The starting design is a 122-residue nanobody that sits against a DUF2283 domain-containing protein from a Planctomycetota bacterium, mainly through its CDR2 and CDR3 loops. All structures and binding effects described here are computed predictions, not measurements.

Target: MRILYDRQTDTAYLLLSDDAEKSRTHACDPIDVNGEINLDFGPDGELIGLEVQQARRMLPADLLATAEKKRISSRIAPPSVPPPMT

Starting design: QVQLQESGGGLVQAGGSLRLSCAASGNTDNISDVGWYRQAPGKERELVAGIFNYSIKMYADSVKGRFTISRDNAKNTVYLQMNSLKPEDTAVYYCAVTVDGDDDDDPPKYYWGQGTQVTVSS

Computed backbone of the complex, before any changes:
Amino acid sequence: MRILYDRQTDTAYLLLSDDAEKSRTHACDPIDVNGEINLDFGPDGELIGLEVQQARRMLPADLLATAEKKRISSRIAPPSVPPPMT
Amino acid sequence: QVQLQESGGGLVQAGGSLRLSCAASGNTDNISDVGWYRQAPGKERELVAGIFNYSIKMYADSVKGRFTISRDNAKNTVYLQMNSLKPEDTAVYYCAVTVDGDDDDDPPKYYWGQGTQVTVSS
């Protein structure tokens, strides 16, 4: 399991599988979870990852201390701006 | 700096297969996203398949079940296996990567390959 933490956005991503395909995302009810948690599922219905916003509030500090400090795409989306082609 | 070299394009009959390769060189330690995009004449460039946040695969609906993205980290190479090719898959295919900065203050950088032509004849 890998934990990524984006300090710029205070967002954590918990990678539960090394070689997973995302089929859909479920956004948890923000009132029920008092925050923003998105659950990513694979094609067989398995949970493959969690996106947790406001990670300093939502996750234990000792867990975040072990996280890899990386930028996280706000959703699993491709780069939107291609470079010029020559 | 990261340099990308695509290969494996060409002419193939409908129903055929091709495997595209994208070899990355340079400072490849922090490649967080890799993807294959395509652009047909007169159309906008579209994502075909990608690996995002280091390990999560996504596919365009038009290629699900036919195309497979994979990554060999030891070779710094990304592959696109294209099976059951159709004439509408005809396009220039581009490899692209996102490289994270080394520090919190460094923005991500984006690199693109030169493209490789795939032509599927009916």

Numbering is sequential along each chain, not by an antibody scheme. In CDR2, K57 pairs its backbone with target strand residues A20 and K22, while Y54 and I56 lie against target side chains including L4, Y13 and L15. CDR3 gathers around target loop residue R71. Each step modifies the working design, the best so far, and is judged against it.

Binder N53 hydrogen-bonds to the target's S73 backbone, M58 rests on target K22, and CDR3 residue Y110 meets target P79. Can N53V/M58I/Y110A be regarded as beneficial?

Yes, it is predicted to be beneficial, and all three substitutions are kept. The pose shifts: V53 meets target Y13, I58 stays on target K22, and A110 has no stable partner. Binder Y54 gains a hydrogen bond to the target's R71 backbone, and I56 reaches target I48. Valine may suit the aromatic surface, but its contribution is not isolated.

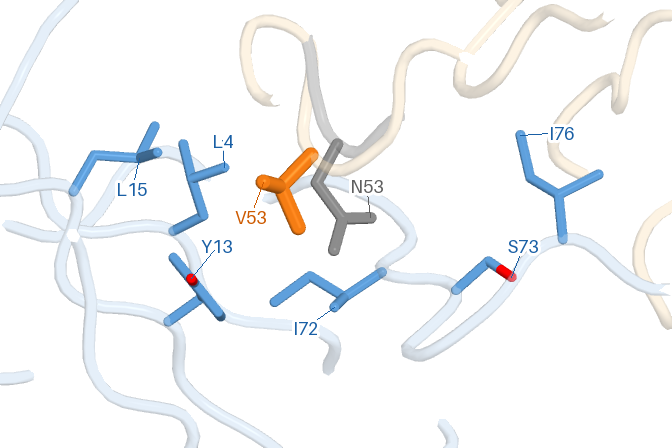
N53V is shown with the old side chain gray, the new one orange, and target residues including Y13, L15 and S73 blue. Throughout, dashed lines are the polar contacts of just the one model drawn; only those that persist from model to model count as bonds in the text.

In CDR2, I56 nestles among target Y13, L15, K22 and I48, while K57 adds a salt bridge with target D19 to its backbone pairing. What impact does I56F/K57R have on binding strength?

Predicted binding strength decreases, so the pair is dropped. The variant cannot be placed reliably, leaving no contacts to interpret. Phenylalanine may be too bulky here, though arginine could also be responsible.

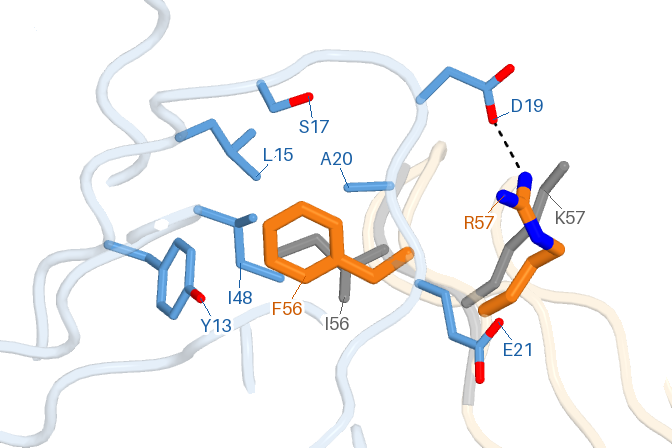
I56F/K57R is shown with target Y13, L15, D19, A20 and I48.

CDR1 residue D33 hydrogen-bonds to target S73 and touches target I76, while I58 leans on target K22. Does D33Q/I58L favour or disfavour binding?

It is predicted to do neither, and the working design stands. Q33 keeps the hydrogen bond and adds one to the target's S74 backbone, while L58 only grazes target K22. A small gain and loss may cancel.

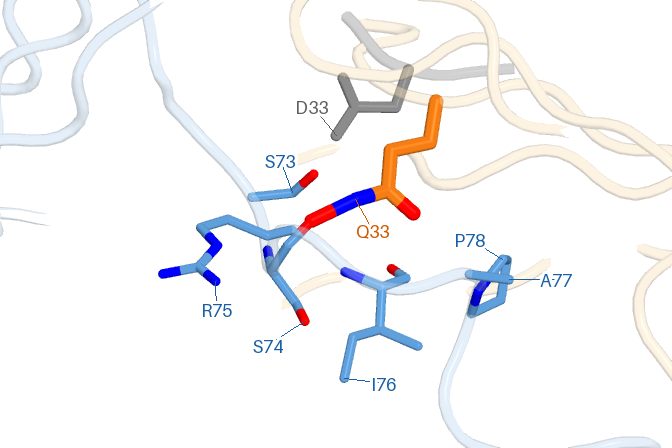
D33Q is shown with target S73, S74 and I76.

In CDR3, D100 lies against target R71. Which label fits D100F: beneficial, detrimental or neutral?

Beneficial, by prediction, and it joins the working design. The pose shifts, and F100 spreads across target R71, I72 and S73. A broad ring probably covers this loop better than a short carboxylate, even beside a positive arginine.

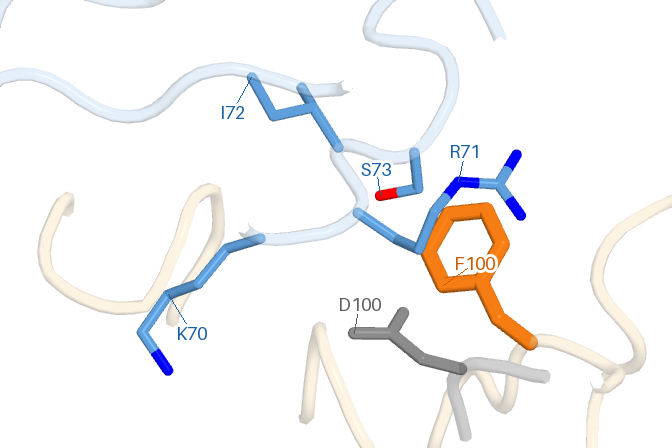
D100F is shown with target K70, R71, I72 and S73.

CDR2 residue F52, initially against target P78, now lacks a consistent partner. Should you worry that F52I might wreck binding?

No, it is predicted to enhance binding and is carried forward. I52 contacts target I76 and P78, suggesting that a smaller, branched side chain fits this nonpolar patch more easily.

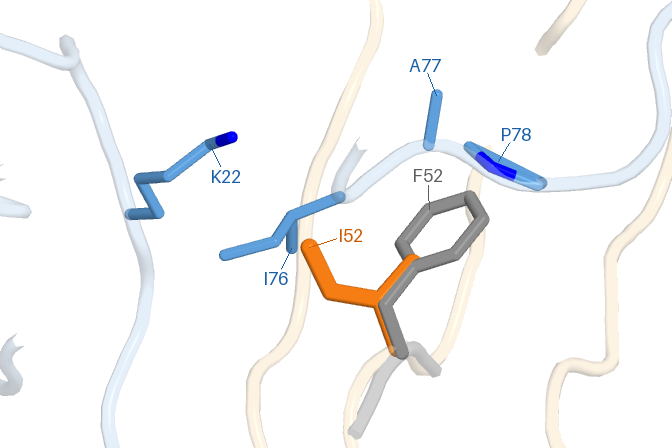
F52I is shown with target K22, I76, A77 and P78.

Binder I52 now touches target I76 and P78, and I56 remains among target Y13, L15, K22 and I48. What is the expected affinity change for I52H/I56W?

A large decrease is expected, and both isoleucines stay. H52 hydrogen-bonds to the target's S73 backbone and W56 to target Y13, but the pose moves. Position 56 loses target L15 and I48, V53 loses target Y13, and Y54 loses target L4. Crowding at 56 would fit the phenylalanine result too, although neither ring is tested alone.

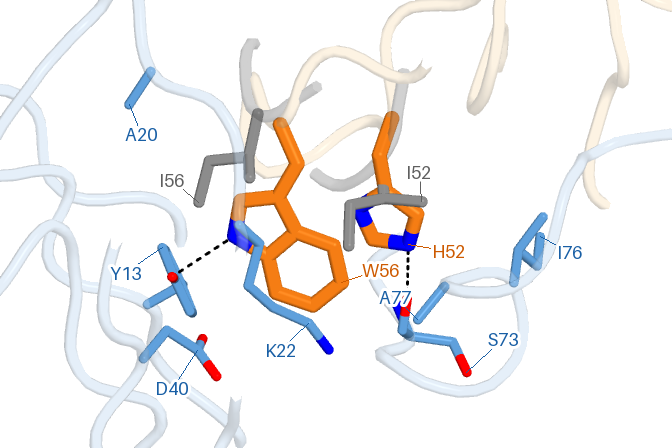
I52H/I56W is shown with target Y13, K22, D40, S73 and I76.

CDR1 residue S32 brushes target R71 and S73, while CDR2 residue S55 touches target L15 and hydrogen-bonds to the target's D18 backbone. Can S32G/S55T be considered beneficial?

Yes, the prediction is favourable, and both enter the working design. G32 makes no lasting contact, and T55 only skims target R2, L15, D18 and A20. These contacts do not explain the gain.

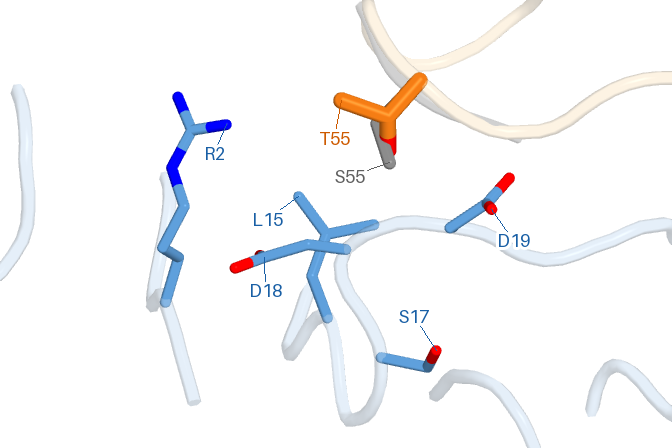
S55T is shown with target R2, L15 and D18.

Binder D33 hydrogen-bonds to target S73, and G101 in CDR3 lightly touches target R71. How does D33K/G101Y affect binding strength?

Computed binding strength falls sharply, and the pair is discarded. K33 bonds to the target's R75 backbone instead, while Y101 grazes target Q8 and R71. Positive charge beside an arginine-rich loop may be costly, as may losing glycine's flexibility.

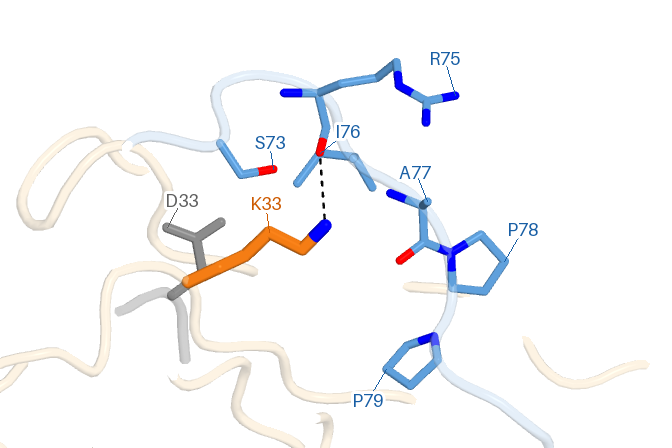
D33K is shown with target S73, R75 and I76.

In CDR3, T98 makes glancing contact with target S73. Is binding favoured or disfavoured by T98V?

Neither, according to the prediction, so threonine stays. V98 finds no regular partner, suggesting that the hydroxyl contributes little.

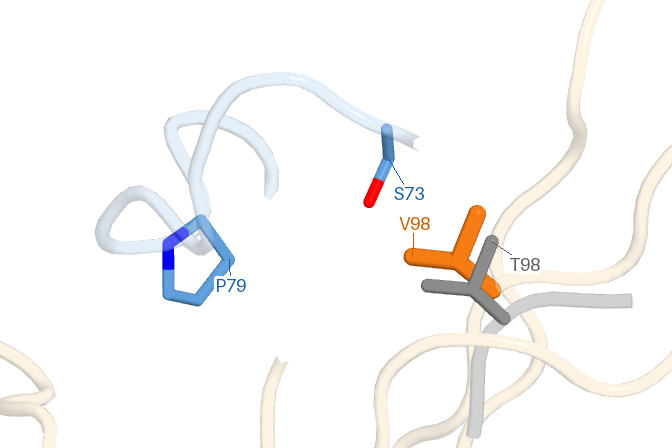
T98V is shown with target S73 and P79.

Also in CDR3, V99 has no persistent target contact, and A110 just reaches target P79. Is V99D/A110D beneficial, detrimental or neutral?

Neutral, as modelled, and it is not adopted. D99 remains unengaged, while D110 settles against target P79. Neither carboxylate forms a salt bridge, which may be why the added charge achieves little.

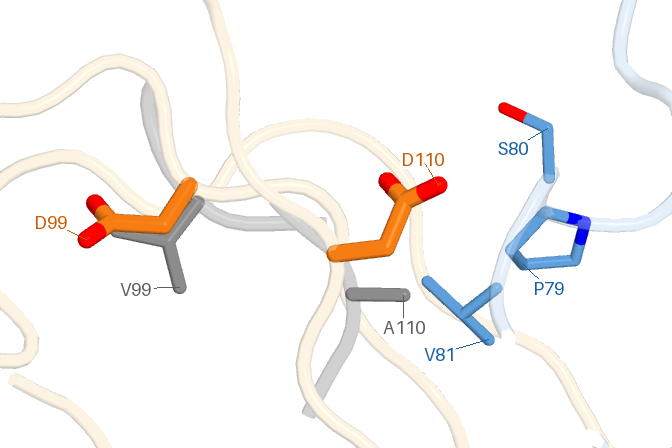
V99D/A110D is shown with target P79, S80 and V81.

Binder F100 covers target R71, I72 and S73. Is there reason to fear that F100V harms binding?

Yes, binding is predicted to worsen, so phenylalanine remains. V100 touches target R71 and S73 but misses I72. Hydrophobicity alone seems insufficient without the ring's reach.

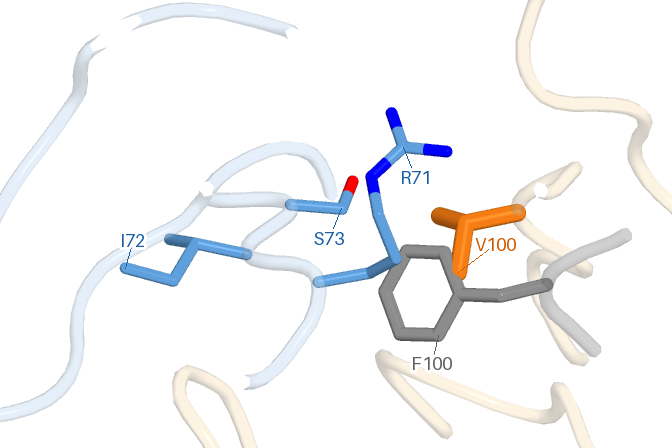
F100V is shown with target R71, I72 and S73.

Binder A110 sits at the edge of target P79. What affinity change is expected for A110D alone?

None to speak of is expected, and alanine stays. D110 holds no stable contact, consistent with a peripheral position. Binder I52, whose contact with target I76 has faded in the working design, regains it without evident benefit.

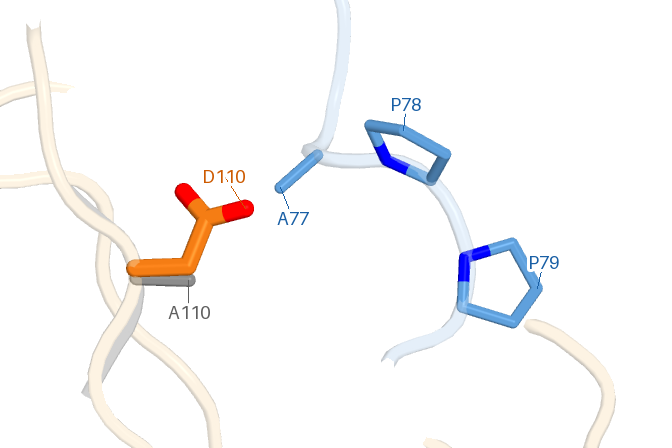
A110D is shown with target A77, P78 and P79.

Binder T98 and A110 lightly brush target S73 and P79, respectively. Can T98V/A110D be regarded as beneficial?

No, it is predicted to be inconsequential and is set aside. Both new side chains skim target R75, and D110 also grazes target P79, probably too loosely to matter.

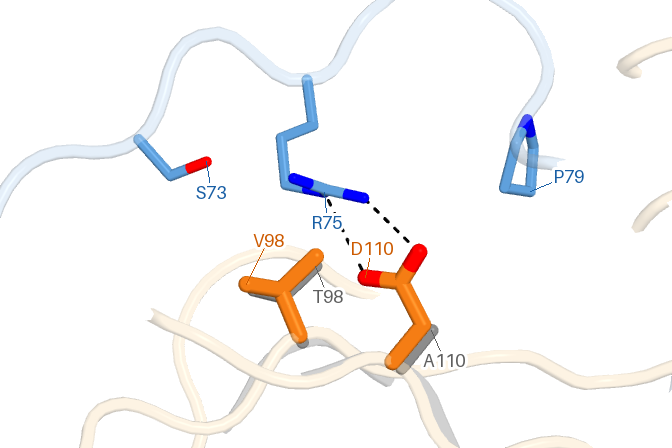
T98V/A110D is shown with target S73, R75 and P79.

Binder V99 has no regular partner on the target. What impact does V99D alone have?

Predicted binding strength is unaffected, and valine stays. D99 is equally unengaged, so this position seems to lie outside the interface.

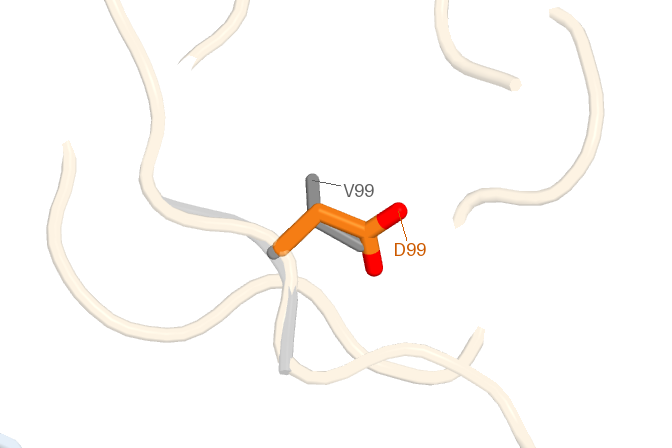
V99D is shown with no target residue close enough to draw.

In CDR2, I52 now only grazes target K22, I58 rests on that same lysine, and Y59 lies against target E21. Does I52W/I58D/Y59N favour or disfavour binding?

It is predicted to disfavour binding and is rejected. D58 forms a salt bridge with target K22, N59 hydrogen-bonds to target E21, and W52 brushes target R75. However, the pose shifts, separating K57 from target D19, I56 from target K22, and F100 from target S73. Those losses may outweigh the new polar contacts.

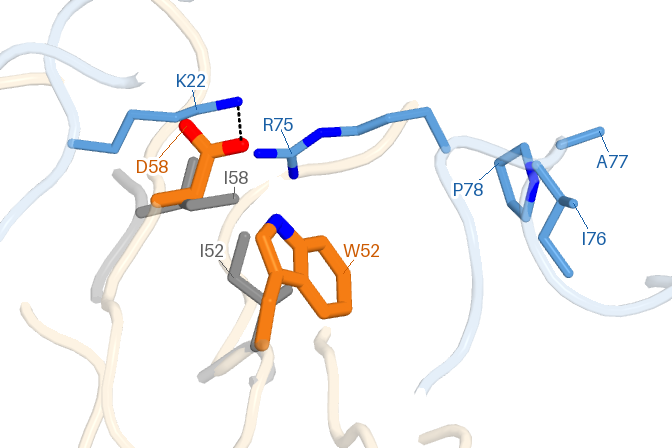
I52W/I58D is shown with target K22, R75, I76 and P78.

Binder I52 skims target K22, Y59 meets target E21, and CDR3 residue D104 touches and hydrogen-bonds to target Q8. Would you label I52N/Y59F/D104E beneficial, detrimental or neutral?

Strongly detrimental, by prediction, so the working design stands. No dependable arrangement of the complex emerges, and contacts cannot show which substitution is responsible.

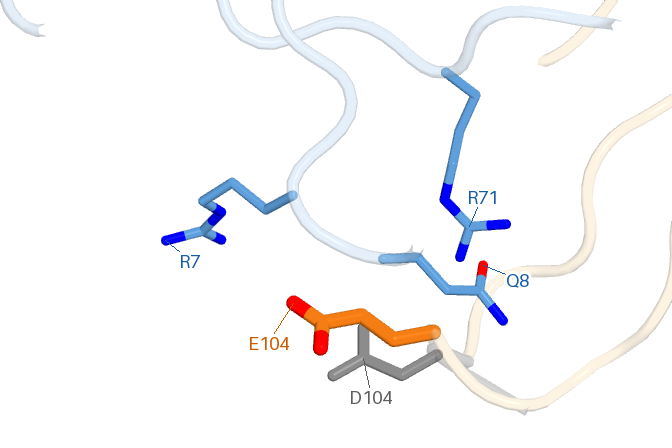
D104E is shown with target R7, Q8 and R71.

Binder Y54 lies on target L4 and K70 and hydrogen-bonds to the target's R71 backbone. I58 meets target K22, and F100 spans target R71 to S73. Should you worry about Y54E/I58E/F100Y?

Yes, binding is predicted to worsen greatly, and none is kept. E54 forms salt bridges with target R2 and K70, but loses target L4 and approaches the like-charged target E68. E58 pairs with target K22, while Y100 bonds to the target's S73 backbone but loses target I72. Exposed salt bridges may be poor compensation for lost nonpolar contact, though no substitution can be singled out.

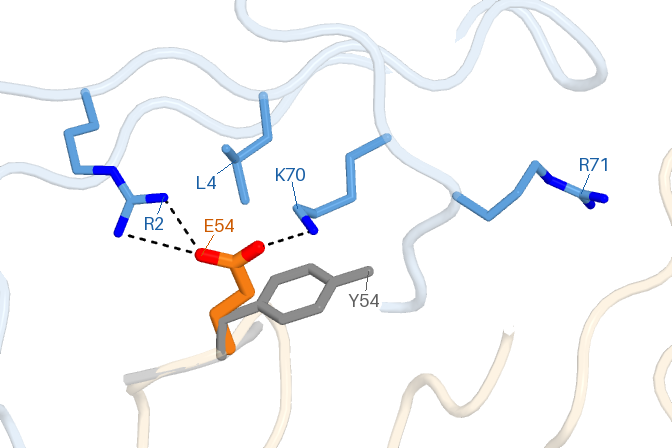
Y54E is shown with target R2, L4, K70 and R71.

The best design overall carries S32G/F52I/N53V/S55T/M58I/D100F/Y110A. It is predicted to bind far better than the start, with moderate confidence in the modelled interface.

Final design: QVQLQESGGGLVQAGGSLRLSCAASGNTDNIGDVGWYRQAPGKERELVAGIIVYTIKIYADSVKGRFTISRDNAKNTVYLQMNSLKPEDTAVYYCAVTVFGDDDDDPPKAYWGQGTQVTVSS

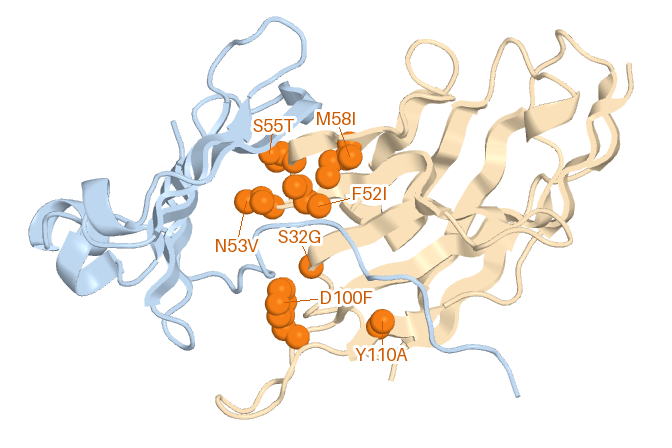
The final complex is shown with the target pale blue, the binder pale orange, and side chains that differ from the start as orange spheres.

Against this target, the predictions favour a CDR2 that combines backbone pairing with close nonpolar fit. K57 pairs with the target strand and bridges to target D19, while compact, branched V53 and I56 cover target Y13 and L15. Aromatic Y54 lies on target L4 and K70, and I58 and Y59 rest on target K22 and E21. Isoleucine is preferred at binder position 52, although its contacts vary, and phenylalanine at 100 gives broad coverage of target R71 to S73. Binder D33 and D104 supply hydrogen bonds to target S73 and Q8, and G32 with T55 is favoured for reasons the contacts leave unclear.

The predictions argue against shrinking F100 to valine. They also disfavour combinations that put large rings at binder position 56, lysine at 33, or acidic residues at 54 and 58, even when new hydrogen bonds or salt bridges appear. The substitutions tried at binder positions 98 and 99, and aspartate at 110, offer no predicted gain.